Engineer: The target is translation initiation factor IF-3 from Pseudomonadota.

Target sequence: MEEFAIAIRRGRGRPQQPEAPKDRINKAITGTPEVRLIDAEGEQAGVVSIQDALAQAADAGLDLVEITAKANPPVCKIMDYGKYLYQQQKKQHEAKKKQKQVQLKEVKFRPGTEEGDYQVKLRNLVKFLEKGDRVKVTIWFRGREITHKELGLKVLERVRDDIQEFGTVEQMPKMEGRQMQMMVAPIKKK

Starting minibinder: SEEEKESIIRILAAMYGYKGLSYEKAREKFKRIAKEFGDYSEEMMERFKEVFKENEEYYKRLRQ

In silico complex, binder last:
């Protein structure tokens, strides 16, 4: 398990770093002479020696995977671990893909946004948050406006305060080129 | 997605390489699984080959 996780190289950037698989498999399953074995078909084979469990997995061309380490004896299952990892990656990417679709919403303000325009855009922002979308709130600086970044920050701070009942700041305001960006996530209903 | 496929390729290549499988055995196992999930393509298999071969010496050192 740890050795396998070390073999996975880090990707670029922090959010892209794959988490090491937490499962102990095959010879990494140590500290127990016996395991409760679940075979490849999902049938319970009872309590067997770790050597017998490993042999059964090897004979099937599969892997012995520790499912429940806290049980006594630990519960292990014979499965195709490569197929399991494949499925887990697809699940993770499906979840990330849905999150990105929600994050595509954007509301743009100017540093000197007029009150009427502010309220219109604020209502749209709240609507997105109520729908469960993540929102990128952007200040566009034009010409000399970029010399007064504090005005943009003031607008974003006002937005944060005005949406407290509907969302939370997920990423604090930061400059990106000629834009100041803040990320807002909806408040989870419970 | 291409990011999804790259992540899958790297994890399975690492697992098979650490287990000591030859490229040919690892390729066949990966191909079978990719077909089961409907993801199989020649491009995907070529990328798997690149990743496996690129890291093969690294996996050998880890086993020592």
């Amino acid at each position: 398990m740890e050795e396998f996780a070390i073999a996975i190289r880090r990707g670029r950037g922090r959010p892209q770093q794959p988490e090491a698989p937490k499962d102990r498999i095959n010879k990494a399953i140590t500290g127990t002479p016996e395991v409760r074995l679940i075979d490849a078909e999902g049938e319970q084979a009872g309590v067997v020696s770790i050597q017998d469990a490993l042999a059964q997995a090897a004979d099937a061309g599969l892997d012995l995977v520790e499912i429940t380490a806290k049980a006594n004896p630990p519960v292990c299952k014979i499965m195709d671990y490569g197929k399991y990892l494949y499925q887990q990656q697809k699940k993770q990417h499906e979840a990330k893909k849905k999150q990105k679709q929600v994050q595509l919403k954007e509301v743009k303000f100017r540093p000197g946004t007029e009150e009427g325009d502010y309220q219109v855009k604020l209502r749209n922002l709240v609507k997105f948050l109520e729908k469960g979308d993540r929102v990128k709130v952007t200040i566009w600086f034009r010409g000399r406006e970029i010399t007064h970044k504090e005005l943009g920050l003031k607008v974003l701070e006002r937005v944060r305060d005005d949406i407290q009942e509907f969302g939370t700041v997920e990423q604090m305001p930061k400059m990106e080129g000629r834009q100041m960006q803040m990320m807002v996530a909806p408040i989870k209903k419970k | 997605s291409e990011e999804e496929k790259e992540s899958i390729i790297r994890i399975l290549a690492a697992m098979y390489g650490y287990k000591g499988l030859s490229y040919e055995k690892a390729r066949e196992k990966f191909k079978r699984i990719a077909k089961e999930f409907g993801d199989y393509s020649e491009e995907m298999m070529e990328r798997f080959k690149e990743v496996f071969k690129e890291n093969e010496e690294y996996y050998k050192r880890l086993r020592q």

Analyst: All structures and binding effects here are computed predictions, not measurements.

Engineer: Is the interaction likely to be reinforced by the binder edit E3L?

Analyst: No, it is likely left as is. On the binder's first helix, E3 only grazes target Q16, H93 and K100, and leucine only grazes H93. The parent sequence stays.

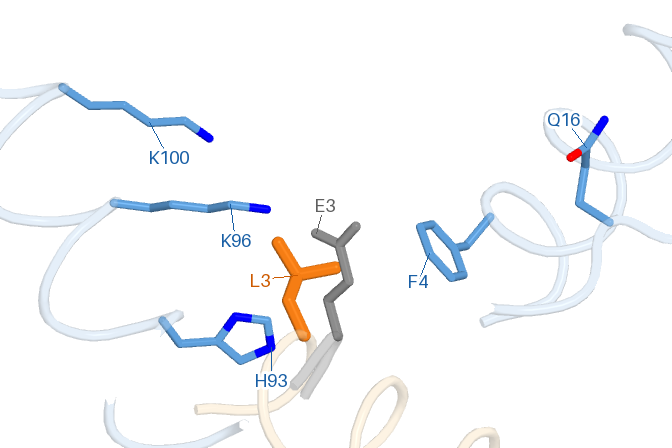
E3L near target Q16, H93 and K100, with the old side chain gray, the new one orange and target residues blue. The close-ups each come from a single predicted structure, whose polar contacts are dashed; the discussion ignores those that don't recur across predictions.

Engineer: How does F37E change affinity?

Analyst: It probably leaves it unchanged, so we keep F37. This second-helix ring lies against target K83, Y86, Q87 and K90. Glutamate still touches Y86, hydrogen-bonds to Q87 and pairs with K90, which loses its salt bridge to binder E4. Polar bonds may offset the lost packing.

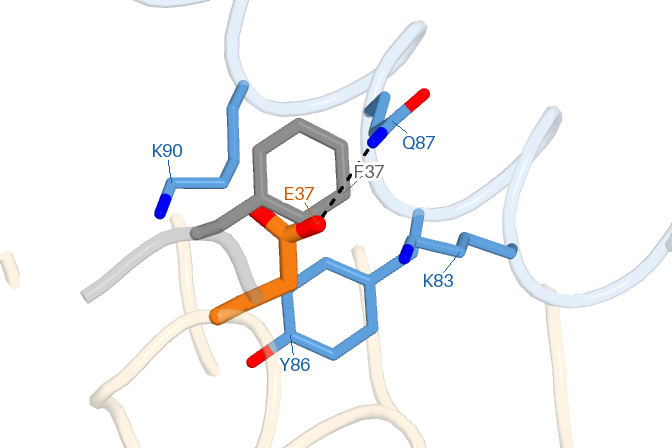
F37E with target K83, Y86, Q87 and K90.

Engineer: If the parent sequence acquires I11K+L12I+A14W+F37L, which way would binding move?

Analyst: Sharply downward, most likely, so the mutant is dropped. Binder position 11 trades packing on target L85 and Q89 for a hydrogen bond to Q89. Binder I12 stays on target Y86, the tryptophan reaches P18, and the leucine at 37 loses K83 as the binder shifts. Lysine may suit the greasy L85 poorly, but no edit is isolated.

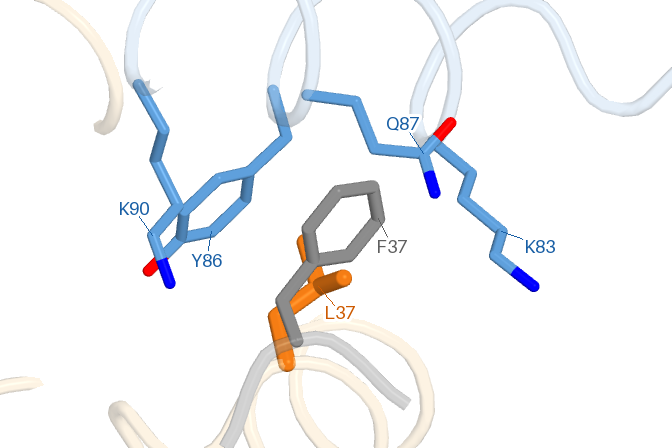
F37L with target K83, Y86, Q87 and K90.

Engineer: Does Y59D leave binding unchanged?

Analyst: No, predicted binding goes up, and Y59D joins the parent sequence. The third-helix tyrosine has no stable target contact. Aspartate just brushes P18 in a target loop, while binder A14 now rests on that proline. These small changes don't fully explain the gain.

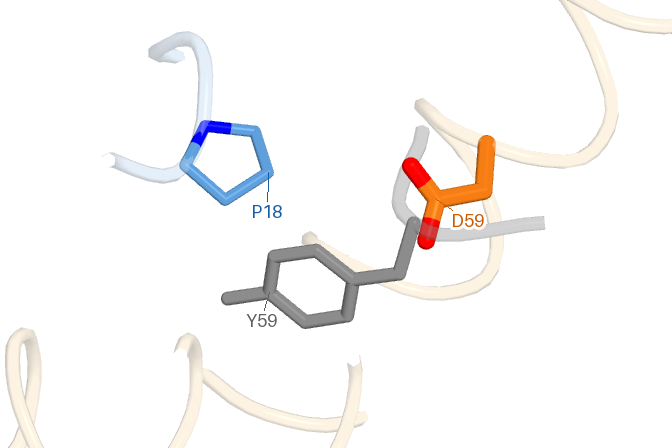
Y59D near target P18, with the old binder laid onto the new pose.

Engineer: Is the interaction likely to be reinforced by M15F?

Analyst: Yes, likely reinforced, and we carry it forward. This first-helix methionine touches target Y81 and L85. Phenylalanine keeps those and adds F4, I25, D63 and G82, so a broad, rigid ring seems to fill this largely hydrophobic site better. The binder repositions, giving up packing on target P18 and P21.

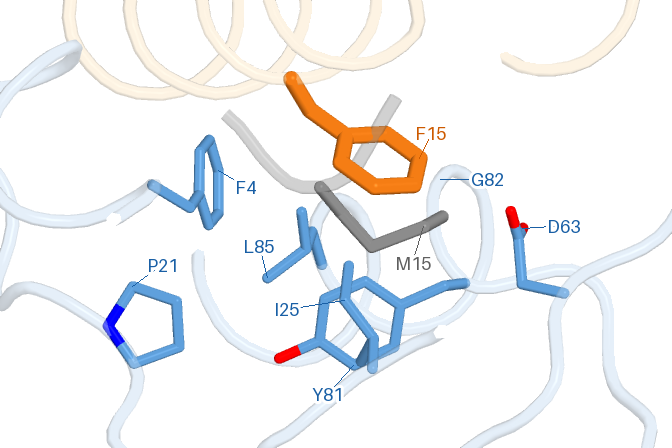
M15F among target F4, P21, I25, D63, Y81, G82 and L85.

Engineer: How does E4L+K19L+D39L+L62W change affinity?

Analyst: It probably lowers it, so the parent sequence stands. The leucines remove salt bridges from binder E4 and D39 to target K90 and from binder K19 to target D63, plus D39's hydrogen bond to target Y86. The binder shifts, with W62 lying on target R14. Greasy replacements may not repay the lost polar bonds, though individual costs are unknown.

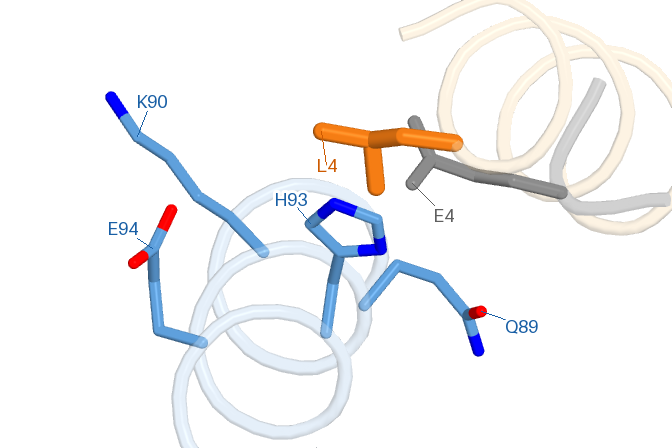
E4L with target Q89, K90, H93 and E94.

Engineer: With S41D, which way would binding move?

Analyst: Probably nowhere, and we keep serine. Neither residue in this binder loop holds a target contact, although binder M44 settles against target Y86.

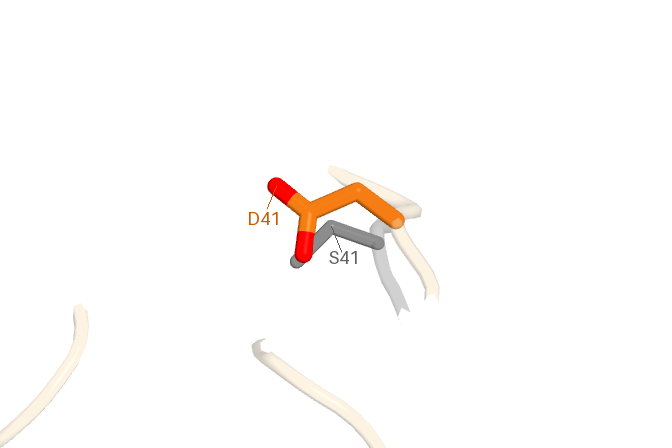
S41D, with no target residue close enough to draw.

Engineer: Does I11V leave binding unchanged?

Analyst: Yes, it is predicted to, so I11 stays for now. Valine loses target I8 but still covers target P18, L85 and Q89. The smaller branched side chain appears sufficient.

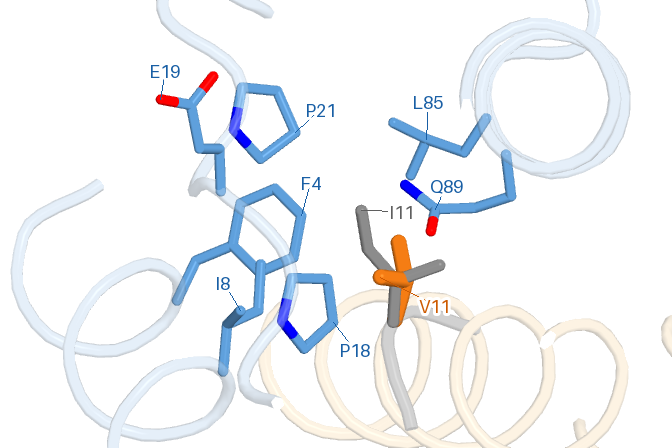
I11V with target I8, P18, L85 and Q89.

Engineer: Is the interaction likely to be reinforced by K25E?

Analyst: No, likely left as is, and K25 remains. This second-helix position doesn't engage the target with either charge.

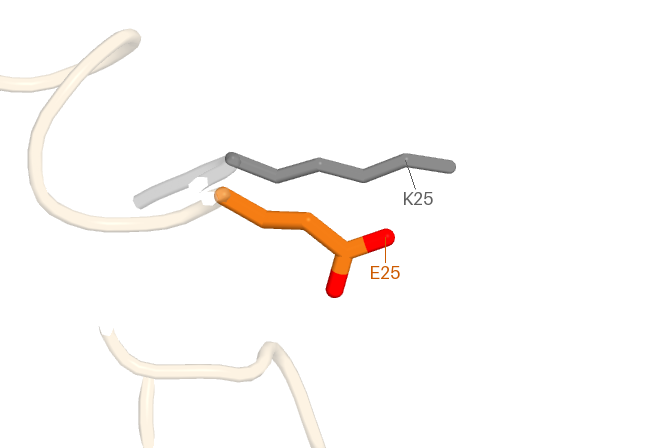
K25E, with no target residue close enough to draw.

Engineer: How does I8Y+A34L+D39E+R61W change affinity?

Analyst: It probably lowers it, and we discard the mutant. Tyrosine adds target K90 to isoleucine's contacts with Y86 and Q89. Binder position 34 still touches target Y86, and 61 stays clear. Binder E39 keeps aspartate's polar bonds but not its packing on Y86. Binder F30 also leaves Y86, while binder E4 and R32 lose their salt bridges to target K90 and D80. Crowding around Y86 is one possible cause.

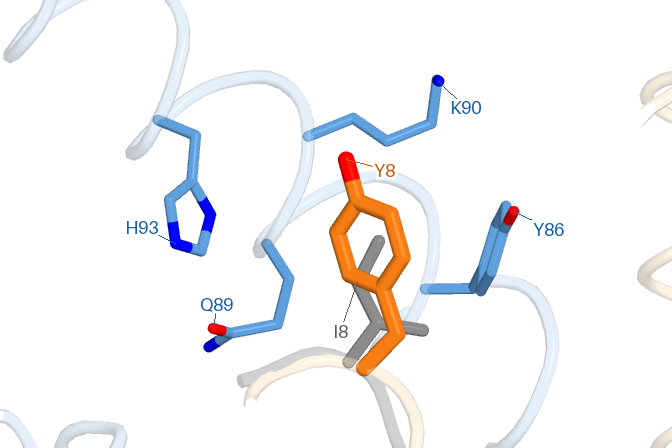
I8Y with target Y86, Q89, K90 and H93.

Engineer: If the parent sequence acquires E6K+A14M+K19F+E57Q, where would binding go?

Analyst: Downward, most likely, so none is kept. Binder positions 6 and 57 make little or no contact. Methionine loses alanine's packing on target I8. Phenylalanine swaps the salt bridge to target D63 for contact with I25, which binder Y18 leaves. Both mutants lacking K19 fare worse, suggesting its charge helps, but both carry other edits.

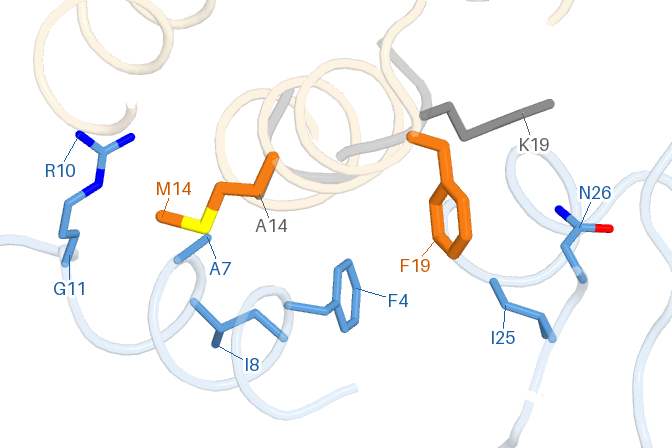
A14M and K19F near target F4, I8, I25 and N26.

Engineer: Does L12G leave binding unchanged?

Analyst: Yes, in the prediction, and leucine stays. Its packing on target G82, L85 and Y86 disappears, but binder Y16 reaches G82 and binder M44 reaches Y86, perhaps compensating.

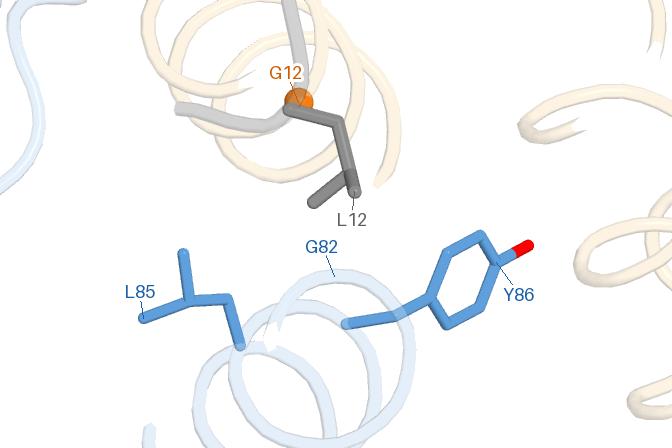
L12G with target G82, L85 and Y86.

Engineer: Is the interaction likely to be reinforced by K35E?

Analyst: No, likely left as is, so we retain K35. Neither side chain on this part of the second helix holds on to the target.

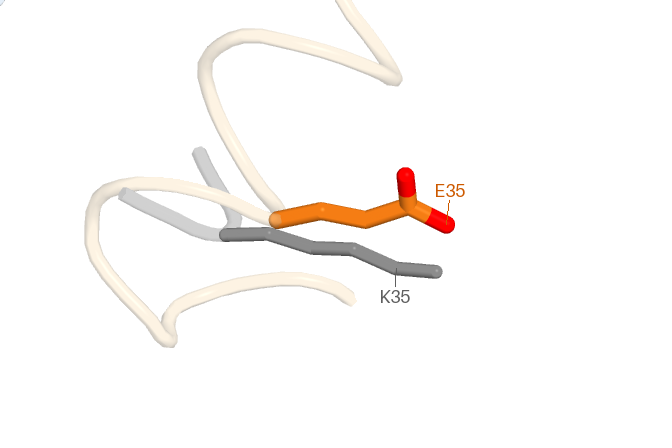
K35E, with no target residue close enough to draw.

Engineer: How does E4K change affinity?

Analyst: It probably leaves it unchanged, and E4 stays. Lysine replaces the salt bridge to target K90 with neighbouring like charges, yet packs against K90 and H93. Binder Y58 also gains a hydrogen bond to target R10's backbone. As with F37E, E4's salt bridge looks dispensable.

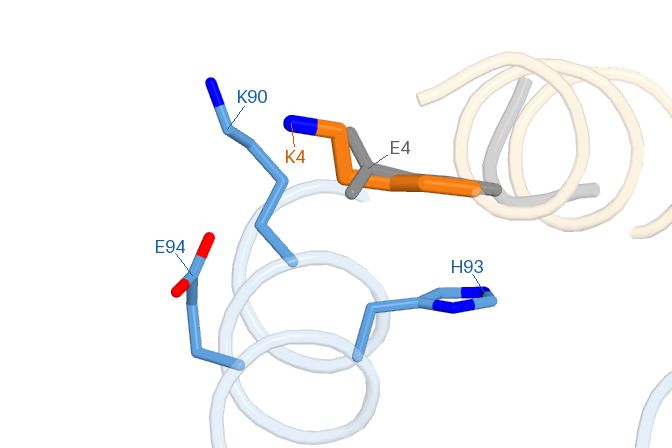
E4K with target K90, H93 and E94.

Engineer: With I11V+A14N+G17L+M44F, which way would binding move?

Analyst: Upward, most likely, and this becomes the parent sequence. Asparagine leaves alanine's partner, target I8, to touch P18 and hydrogen-bond to the backbone of E19. Leucine also meets target P18, where glycine made no contact. The binder shifts, moving its Y18 from target F4 and I25 onto E19, A20 and P21. Binder V11 holds target L85 and Q89, and position 44 still only grazes Y86. A better grip on the loop may explain the gain, but only I11V has a separate result, a neutral one.

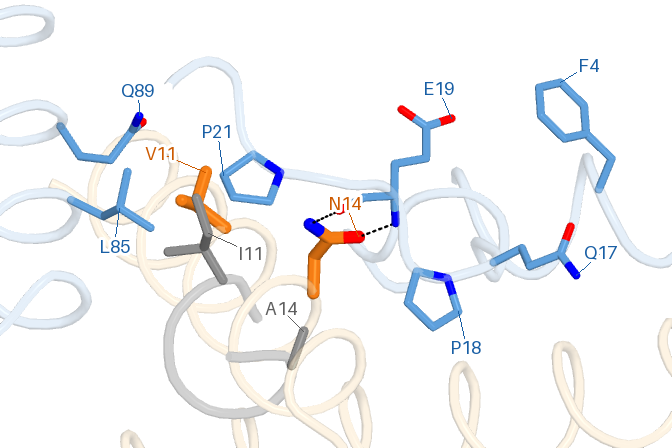
I11V and A14N with target P18, E19, L85 and Q89.

Engineer: Does Y18A leave binding unchanged?

Analyst: No, predicted binding goes down, so tyrosine stays. Alanine loses the ring's contacts with target E19, A20 and P21. The binder moves, and its N14 and L17 release the loop, although its R10 and V11 reach target P18. The ring appears to steady this arrangement.

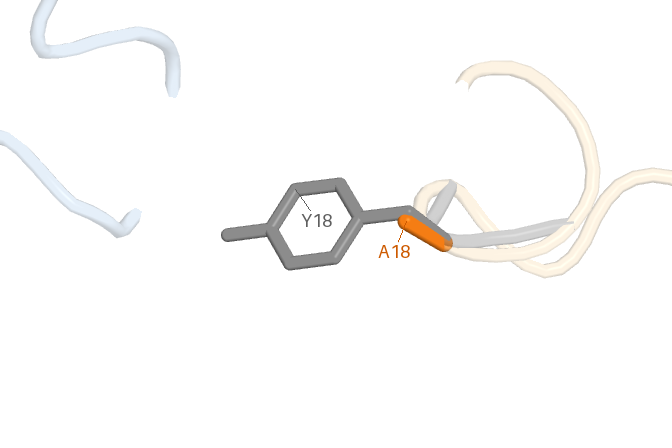
Y18A, with the old binder laid onto the new pose and no target residue close enough to draw.

Engineer: Which design is best overall?

Analyst: The one carrying I11V+A14N+M15F+G17L+M44F+Y59D. It is predicted to bind far better than the start, with a confidently modelled interface.

Final sequence: SEEEKESIIRVLANFYLYKGLSYEKAREKFKRIAKEFGDYSEEFMERFKEVFKENEEYDKRLRQ

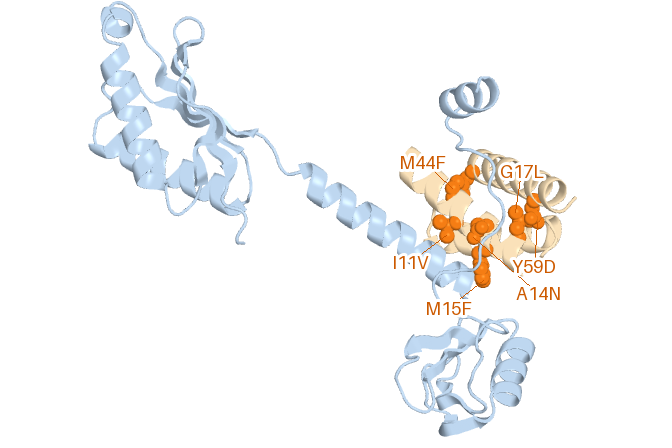
The final complex, with the target pale blue, the binder pale orange and side chains that differ from the start as orange spheres.

Engineer: What does this target want from a binder?

Analyst: The predictions favor covering both the target's Y81–H93 helix and its R14–P21 loop. Against the helix, they favor an aromatic ring at binder position 15, with hydrophobic support from binder I8, V11, F30, I33 and F37 around target L85 and Y86. Against the loop, they favor a large side chain such as tyrosine at binder 18 and aspartate over tyrosine at 59, which ultimately hydrogen-bonds to target Q17. Binder N14 and L17 fit there too, though their support comes from a combined mutant.

The predictions also lean toward keeping binder K19 opposite target D63, and binder D39 beside target Y86 and K90. Binder positions 4, 12 and 37 tolerate the single edits tried, and adding negative charge away from the interface brings no predicted gain. Avoid trimming binder Y18, and be wary of putting lysine against target L85 or replacing several salt bridges with greasy side chains at once.